# Side-chain swaps in a minibinder against a Clostridium DUF2508 protein

The target, a DUF2508 family protein from Clostridium: MNKKIPGKKSSLSVEQKKLLLAIEEARHEWKQCSEYFDVVSDPKLIDYAIYKEAAAKSRYIYLLMQAKKMDIKINGYDEYLREVNSN

The starting 92-residue minibinder: SIFAIKVFRLISNIAIVIFIFEILFDGKPEELEKIEKELEKLEKEAEKAKEEGDEEALEEIKKELEDLMEELFDLNPGARKNFGPLLKAALN

Predicted starting complex, target first:
């Protein structure tokens, strides 16, 4: 019937919005693991930091693959990141 | 070696940014495909250098990866803000 305002990018389902938020959360966690690796010096903690970052990357890649399978098109990537990170 | 680990971290991070660009462009334009193929070549060379313990080759590959990273961001300069720090952190 009357779609509120034509041209708006709010046709995403609840499931799709949850996936996009999970993707941003995974990117943030990957960034944190990378920063931890840069400051660690204990050889036992270096191995831990490597595995932790590898796990974060794997989760991020998996979620990106799910978004591609759901045919979620990210038009205006900068606008997407701005909406997810808006404050 | 820790140096070899850092080289492969950089390769992995560049591969992830390439994948993100594929999503943004809904495909793989010729320039991105060329960068991806060069990354695959450098990864193969890095595996050989690691197996042989050739740290000089690893240093050369790292320099080539840094050049490849600049080529990648030239395709989408706006992405440098969001992903540049991650790639540079892997270099250090």
């Amino acid at each position: 019937m009357n779609k509120k305002i034509p041209g708006k990018k709010s046709s995403l389902s609840v499931e799709q919005k949850k996936l996009l938020l999970a993707i941003e959360e995974a990117r943030h966690e990957w960034k944190q693991c990378s920063e931890y690796f840069d400051v660690v010096s204990d050889p036992k903690l270096i191995d831990y930091a490597i595995y932790k970052e590898a796990a974060a990357k794997s989760r991020y890649i998996y979620l990106l693959m799910q978004a591609k399978k759901m045919d979620i098109k990210i038009n205006g990537y900068d606008e997407y990141l701005r909406e997810v990170n808006s404050n | 070696s820790i140096f070899a680990i850092k080289v492969f971290r950089l390769i992995s991070n560049i591969a992830i940014v390439i994948f993100i660009f594929e999503i943004l462009f809904d495909g793989k334009p010729e320039e991105l495909e060329k960068i991806e193929k060069e990354l695959e070549k450098l990864e193969k060379e890095a595996e050989k250098a690691k197996e042989e313990g050739d740290e000089e080759a690893l240093e050369e590959i790292k320099k080539e990866l840094e050049d490849l990273m600049e080529e990648l961001f030239d395709l989408n300069p706006g992405a440098r803000k969001n992903f540049g720090p991650l790639l540079k952190a892997a270099l250090n």

The site is mostly helical. The binder's first helix runs from a partly polar patch (target S34, F37, E53 and K57) across a hydrophobic stretch (W30, Y60, I61, L64 and M65) to I74 and Y77. Its fourth helix rests against target R27, W30, K31 and Y77.

Every structure and outcome here is computed, and none has been tested experimentally. Each step swaps binder residues in the incumbent, the best design so far.

## Step 1: R9->Q, S12->Y and L86->E

What do these three swaps do to the starting design?

Prediction: They are damaging. The model cannot place the variant reliably. Originally, R9 forms a salt bridge with target E53, S12 hydrogen-bonds to target K57, and L86 lies against target W30 and K31. Losing any of these could be responsible.

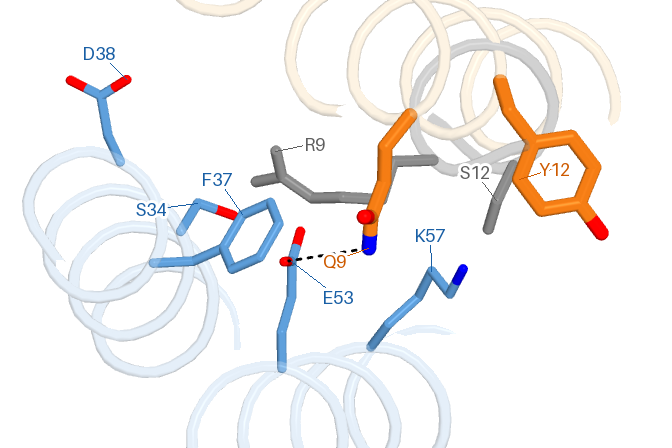
R9->Q and S12->Y near target S34, F37, E53 and K57, with old side chains gray, new ones orange and target residues blue. These views use one predicted model apiece and draw its polar contacts as dashes; the text counts only contacts that most of the models share.

## Step 2: L24->F and G27->P

How does an aromatic ring fare alongside a loop proline?

Prediction: The modelled interface improves, and this variant becomes the incumbent. Position 24, on the first helix, keeps target I74 and trades Y77 for L64. Binder position 27 makes no lasting contact either way, though proline may stiffen its loop. Neither swap can be credited alone.

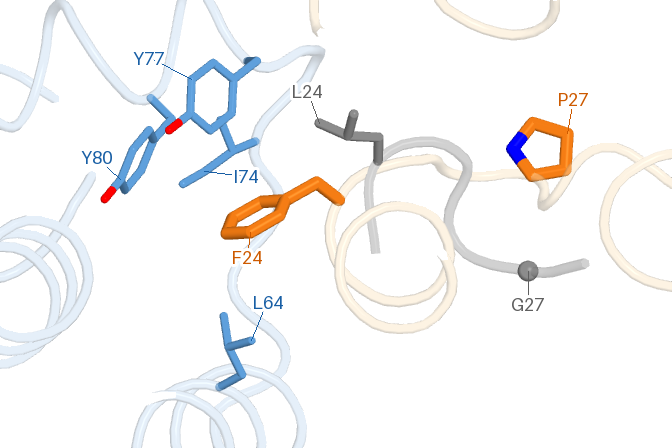
L24->F and G27->P, with target L64, I74, Y77 and Y80.

## Step 3: I16->W and I20->L

What happens when two first-helix isoleucines change shape?

Prediction: Computed binding goes down sharply, and no dependable pose emerges. In the incumbent, I16 nestles among target W30, K57, Y60 and I61, while I20 meets Y60 and L64. Tryptophan may be too bulky here, although the leucine could also contribute.

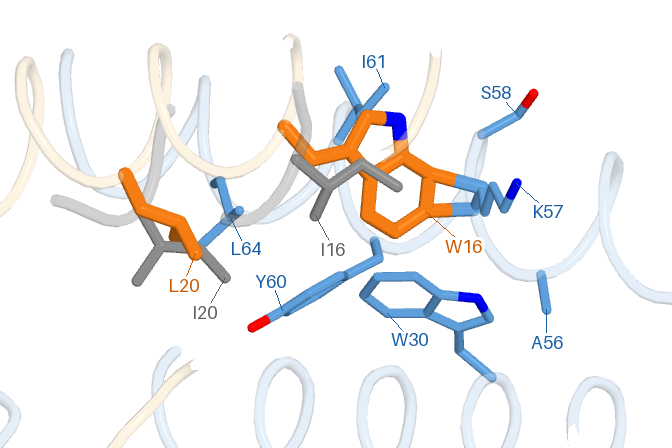
I16->W and I20->L, with target W30, K57, Y60, I61 and L64.

## Step 4: F19->I

How does isoleucine compare with phenylalanine at 19?

Prediction: The swap is neutral, so the incumbent stays. The ring touches target L64 and M65, whereas isoleucine reaches I61. Binder F83 also exchanges target R27 for I74. One hydrophobic contact seems to substitute for another.

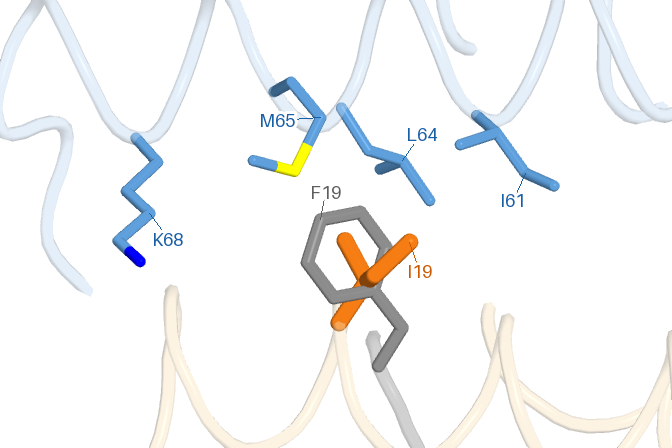
F19->I beside target I61, L64 and M65.

## Step 5: F83->L

What does leucine do at this fourth-helix position?

Prediction: It is tolerated, without displacing the incumbent. F83 leans on target R27 and Y77, while leucine only grazes R27 and Y60, and binder F19 loses target L64. The thinner contacts do not explain the unchanged result.

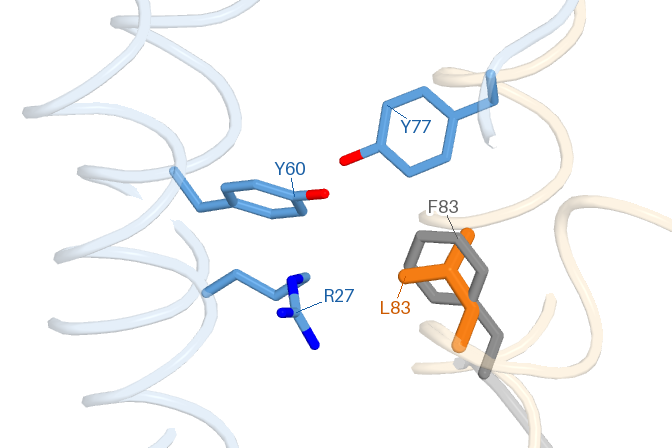
F83->L with target R27, Y60 and Y77.

## Step 6: I16->E and F25->Y

What follows from an acid at 16 and a tyrosine at 25?

Prediction: The modelled interface deteriorates. Glutamate keeps target W30 and I61 but loses K57 and Y60. In the loop, Y25 brushes target I74, where F25 had no regular partner. A charge in hydrophobic surroundings is the likelier cost.

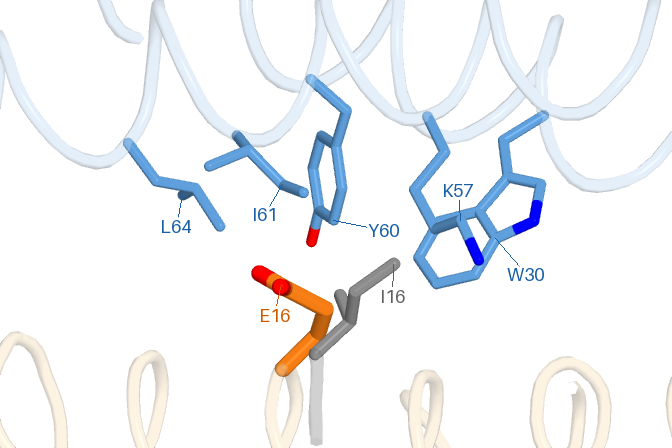
I16->E among target W30, K57, Y60 and I61.

## Step 7: R9->I, S12->W and F83->Y

How does the binder respond to isoleucine, tryptophan and tyrosine together?

Prediction: The set is deleterious. Its position on the target is uncertain. The incumbent's R9 pairs with target D38 and E53, and S12 bonds to target K57, interactions that their greasy replacements are ill suited to copy. The effect of adding a hydroxyl to F83, beside target R27 and Y77, cannot be separated out.

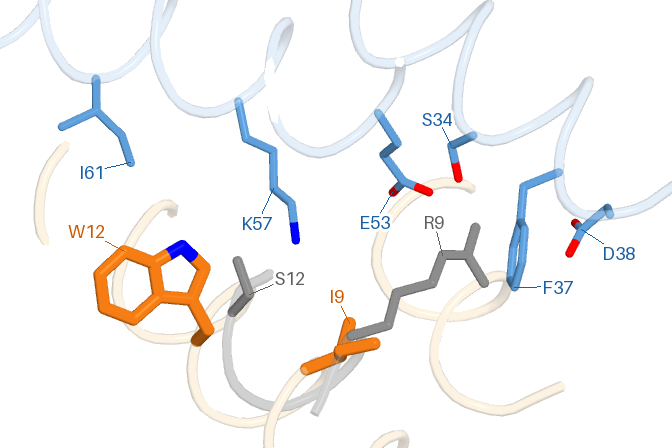
R9->I and S12->W near target S34, D38, E53 and K57.

## Step 8: F19->Y

What difference does a hydroxyl make at 19?

Prediction: Computed binding holds about level, and the incumbent remains. Tyrosine retains target M65 and lets go of L64. Together with the isoleucine result, this suggests that position 19 needs no exact fit.

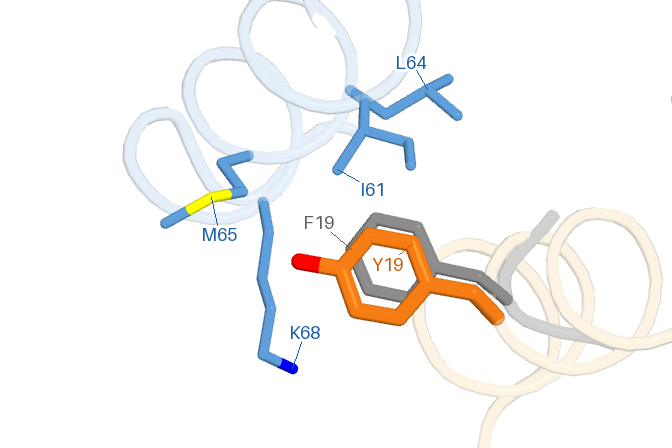
F19->Y beside target I61, L64 and M65.

## Step 9: I5->F, R9->V and F83->T

Where does one larger side chain with two smaller ones lead?

Prediction: Affinity falls steeply in the model, which finds no trustworthy arrangement. I5, early in the first helix, had fitted against target F37 and I50. Valine cannot reproduce R9's salt bridges, and threonine offers less surface than F83 to target R27 and Y77. All three may contribute.

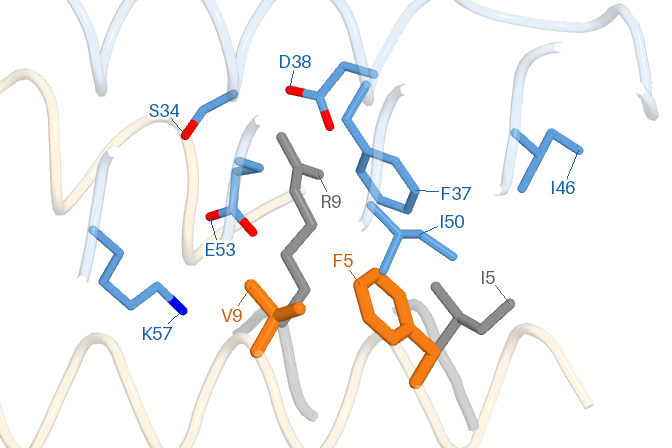
R9->V and I5->F, with target F37, D38, I50 and E53.

## Step 10: R9->L and I23->D

What if a charge leaves position 9 and another appears at 23?

Prediction: The pair is severely damaging. No convincing complex results. Leucine cannot pair with target D38 and E53, and aspartate replaces a first-helix isoleucine that sat against target L64 and K68. Both swaps plausibly mismatch their surroundings.

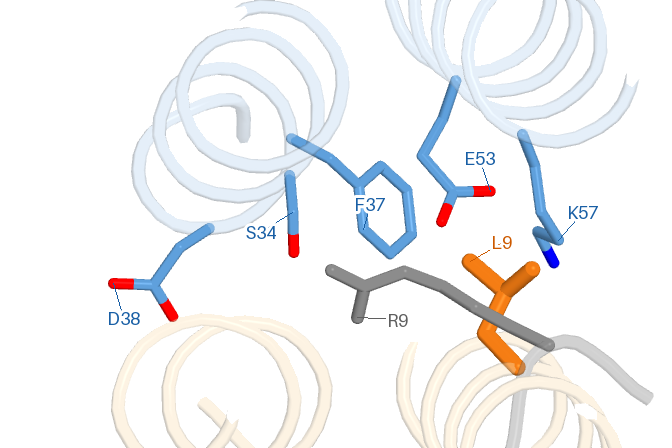
R9->L near target S34, F37, D38 and E53.

## Step 11: I16->K, N82->F and L86->S

What comes of editing both contacting helices this way?

Prediction: Computed binding goes down. On the fourth helix, F82 trades a backbone-mediated hydrogen bond with target R27 for contact with Y60, L64, I74 and Y77. However, K16 keeps only target I61, S86 keeps only target W30, and binder F19 and I23 both lose target L64. The losses apparently outweigh the gains.

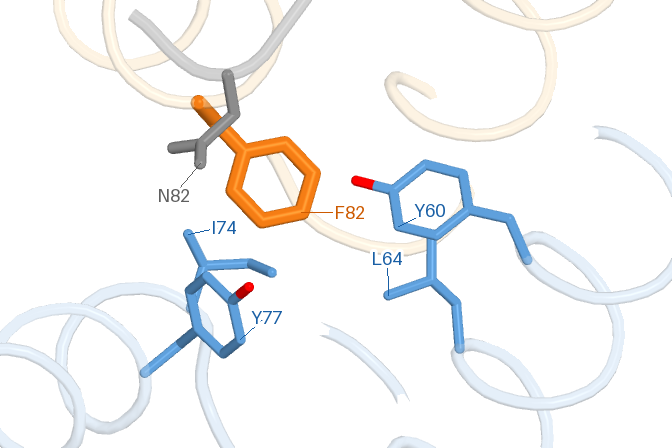
N82->F with target Y60, L64, I74 and Y77, the old binder laid onto the new pose.

## Step 12: R9->Q

What does glutamine at 9 do by itself?

Prediction: It is deleterious. Arginine hydrogen-bonds to target S34, lies against F37 and forms salt bridges with D38 and E53. Glutamine merely skims K57, and binder I5 loses target F37. This isolated swap suggests that polarity is not enough, and that the acidic patch favors arginine's reach and charge.

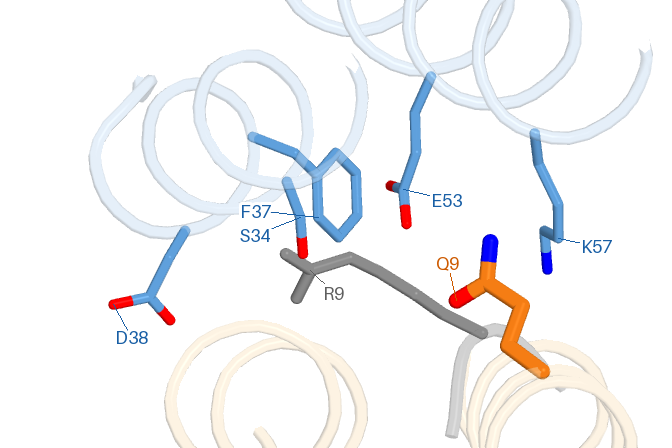
R9->Q with target S34, F37, D38, E53 and K57.

## Step 13: R9->P, I16->K and F83->H

How do proline, lysine and histidine fare in combination?

Prediction: The modelled interface deteriorates, with the binder's placement left unresolved. Proline removes R9's salt bridges and may distort the helix. Lysine brings a charge to the surface around target W30 and I61, and histidine a more polar ring to target R27 and Y77. Their separate effects are unknown.

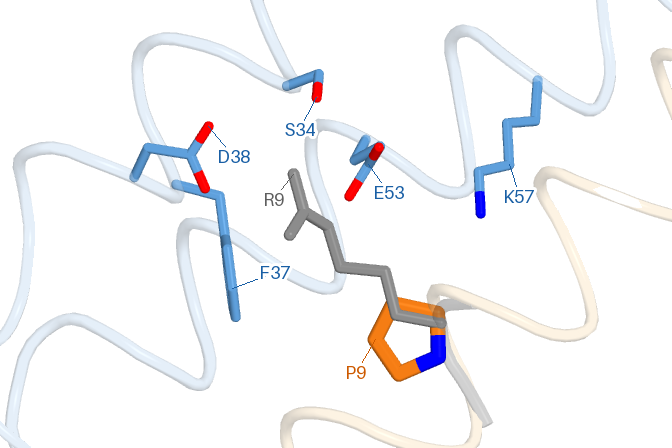
R9->P near target S34, D38 and E53, the variant laid onto the earlier design's pose.

## Step 14: E22->S, F24->L and G53->D

What happens when leucine returns to 24 with two other swaps?

Prediction: Computed binding goes up substantially, giving a new incumbent. L24 gives up target L64, keeps I74 and adds Y77 and Y80. Binder F25 now meets target G76, and binder N76 hydrogen-bonds to the backbone of target Y77, although I20 loses target Y60.

Binder positions 22 (first helix) and 53 (a loop) have no persistent target contacts before or after, so any effect is probably indirect. Since improvements have accompanied both directions of the swap at 24, the gain cannot be assigned to leucine alone.

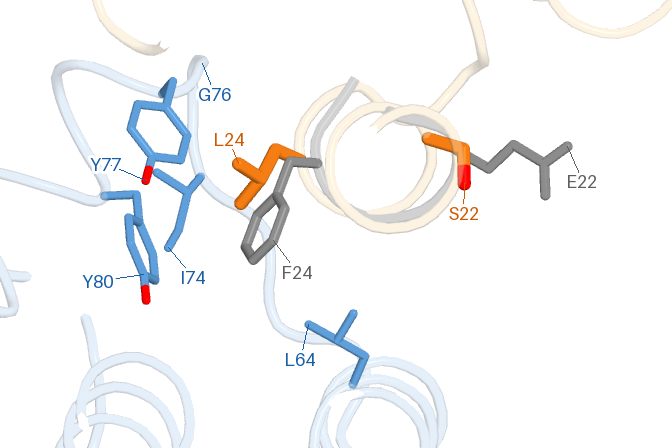
F24->L and E22->S, with target L64, I74, G76, Y77 and Y80.

## Step 15: I5->V, S22->E and A79->Q

How does restoring glutamate at 22 work with changes at 5 and 79?

Prediction: The combination is strongly deleterious. V5 keeps target F37 and I50, and E22 stays clear of the target. On the fourth helix, A79 sat against target Y77, whereas glutamine only brushes D78. The binder shifts: I20 regains target Y60, but I16 loses it, and R9 loses a hydrogen bond to target S34 and its salt bridge with D38. Crowding at 79 is one possible cause.

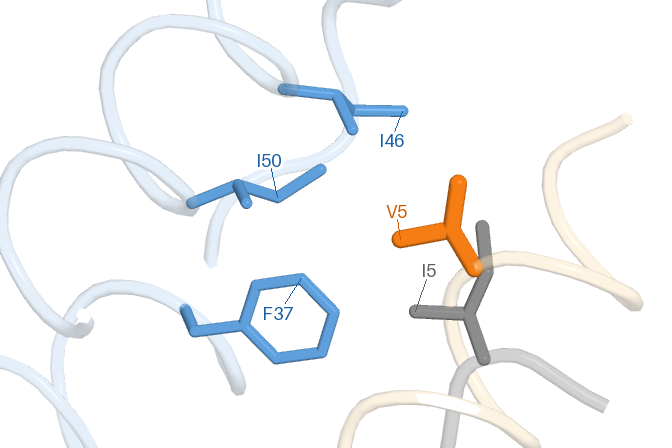
I5->V beside target F37, I46 and I50.

## Step 16: I20->T

What does a small polar residue do at 20?

Prediction: It is advantageous and becomes the incumbent. Threonine preserves isoleucine's contact with target L64 and adds a hydrogen bond to Y60. Binder F25 also gains target Y77, and N82 gains a hydrogen bond to target R27. Threonine's methyl and hydroxyl seem to suit a spot where a leucine neighbours a tyrosine.

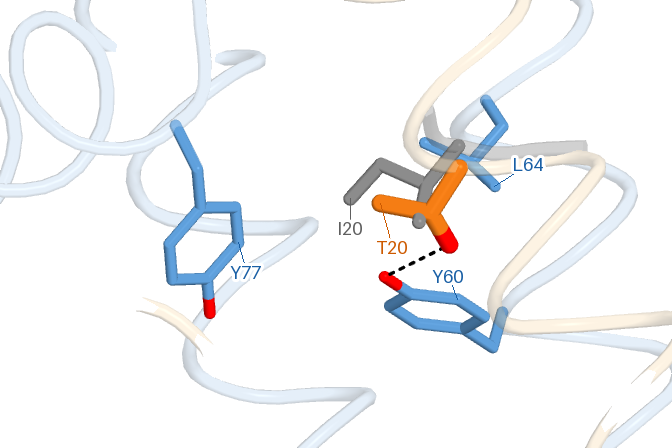
I20->T with target Y60, L64 and Y77.

## The final design

The best design overall comes from step 16: SIFAIKVFRLISNIAIVIFTFSILFDPKPEELEKIEKELEKLEKEAEKAKEEDDEEALEEIKKELEDLMEELFDLNPGARKNFGPLLKAALN

It carries I20->T, E22->S, G27->P and G53->D, with leucine restored at 24. Its interface is modelled with confidence and is predicted to be far better than the starting one.

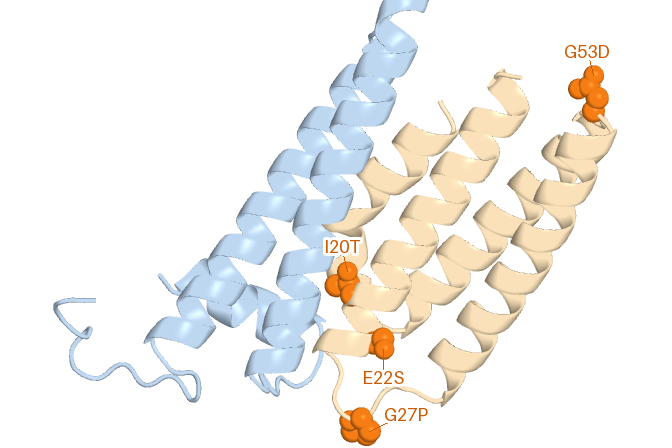
The whole final complex, target pale blue and binder pale orange, with side chains that differ from the start as orange spheres.

## What this target wants

The predictions favor arginine at binder position 9, facing target S34, D38 and E53, and threonine at 20, bonding to target Y60. Between them, S12 and N13 hydrogen-bond to target K57, and I16 covers the surface around target W30, Y60 and I61.

Further along, the favored design has hydrophobic I23 against target L64, and L24 and F25 around target I74, Y77 and Y80. On the fourth helix, small A79 and polar N82 meet target Y77, while L86 rests on target W30. Position 19 tolerates phenylalanine, isoleucine or tyrosine, and 83 tolerates phenylalanine or leucine.

The clearest thing to avoid is replacing R9. The predictions also disfavor aromatics at 12, tryptophan or a charge at 16, aspartate at 23, glutamine at 79 and polar residues at 86, though these appear only in combination with other swaps.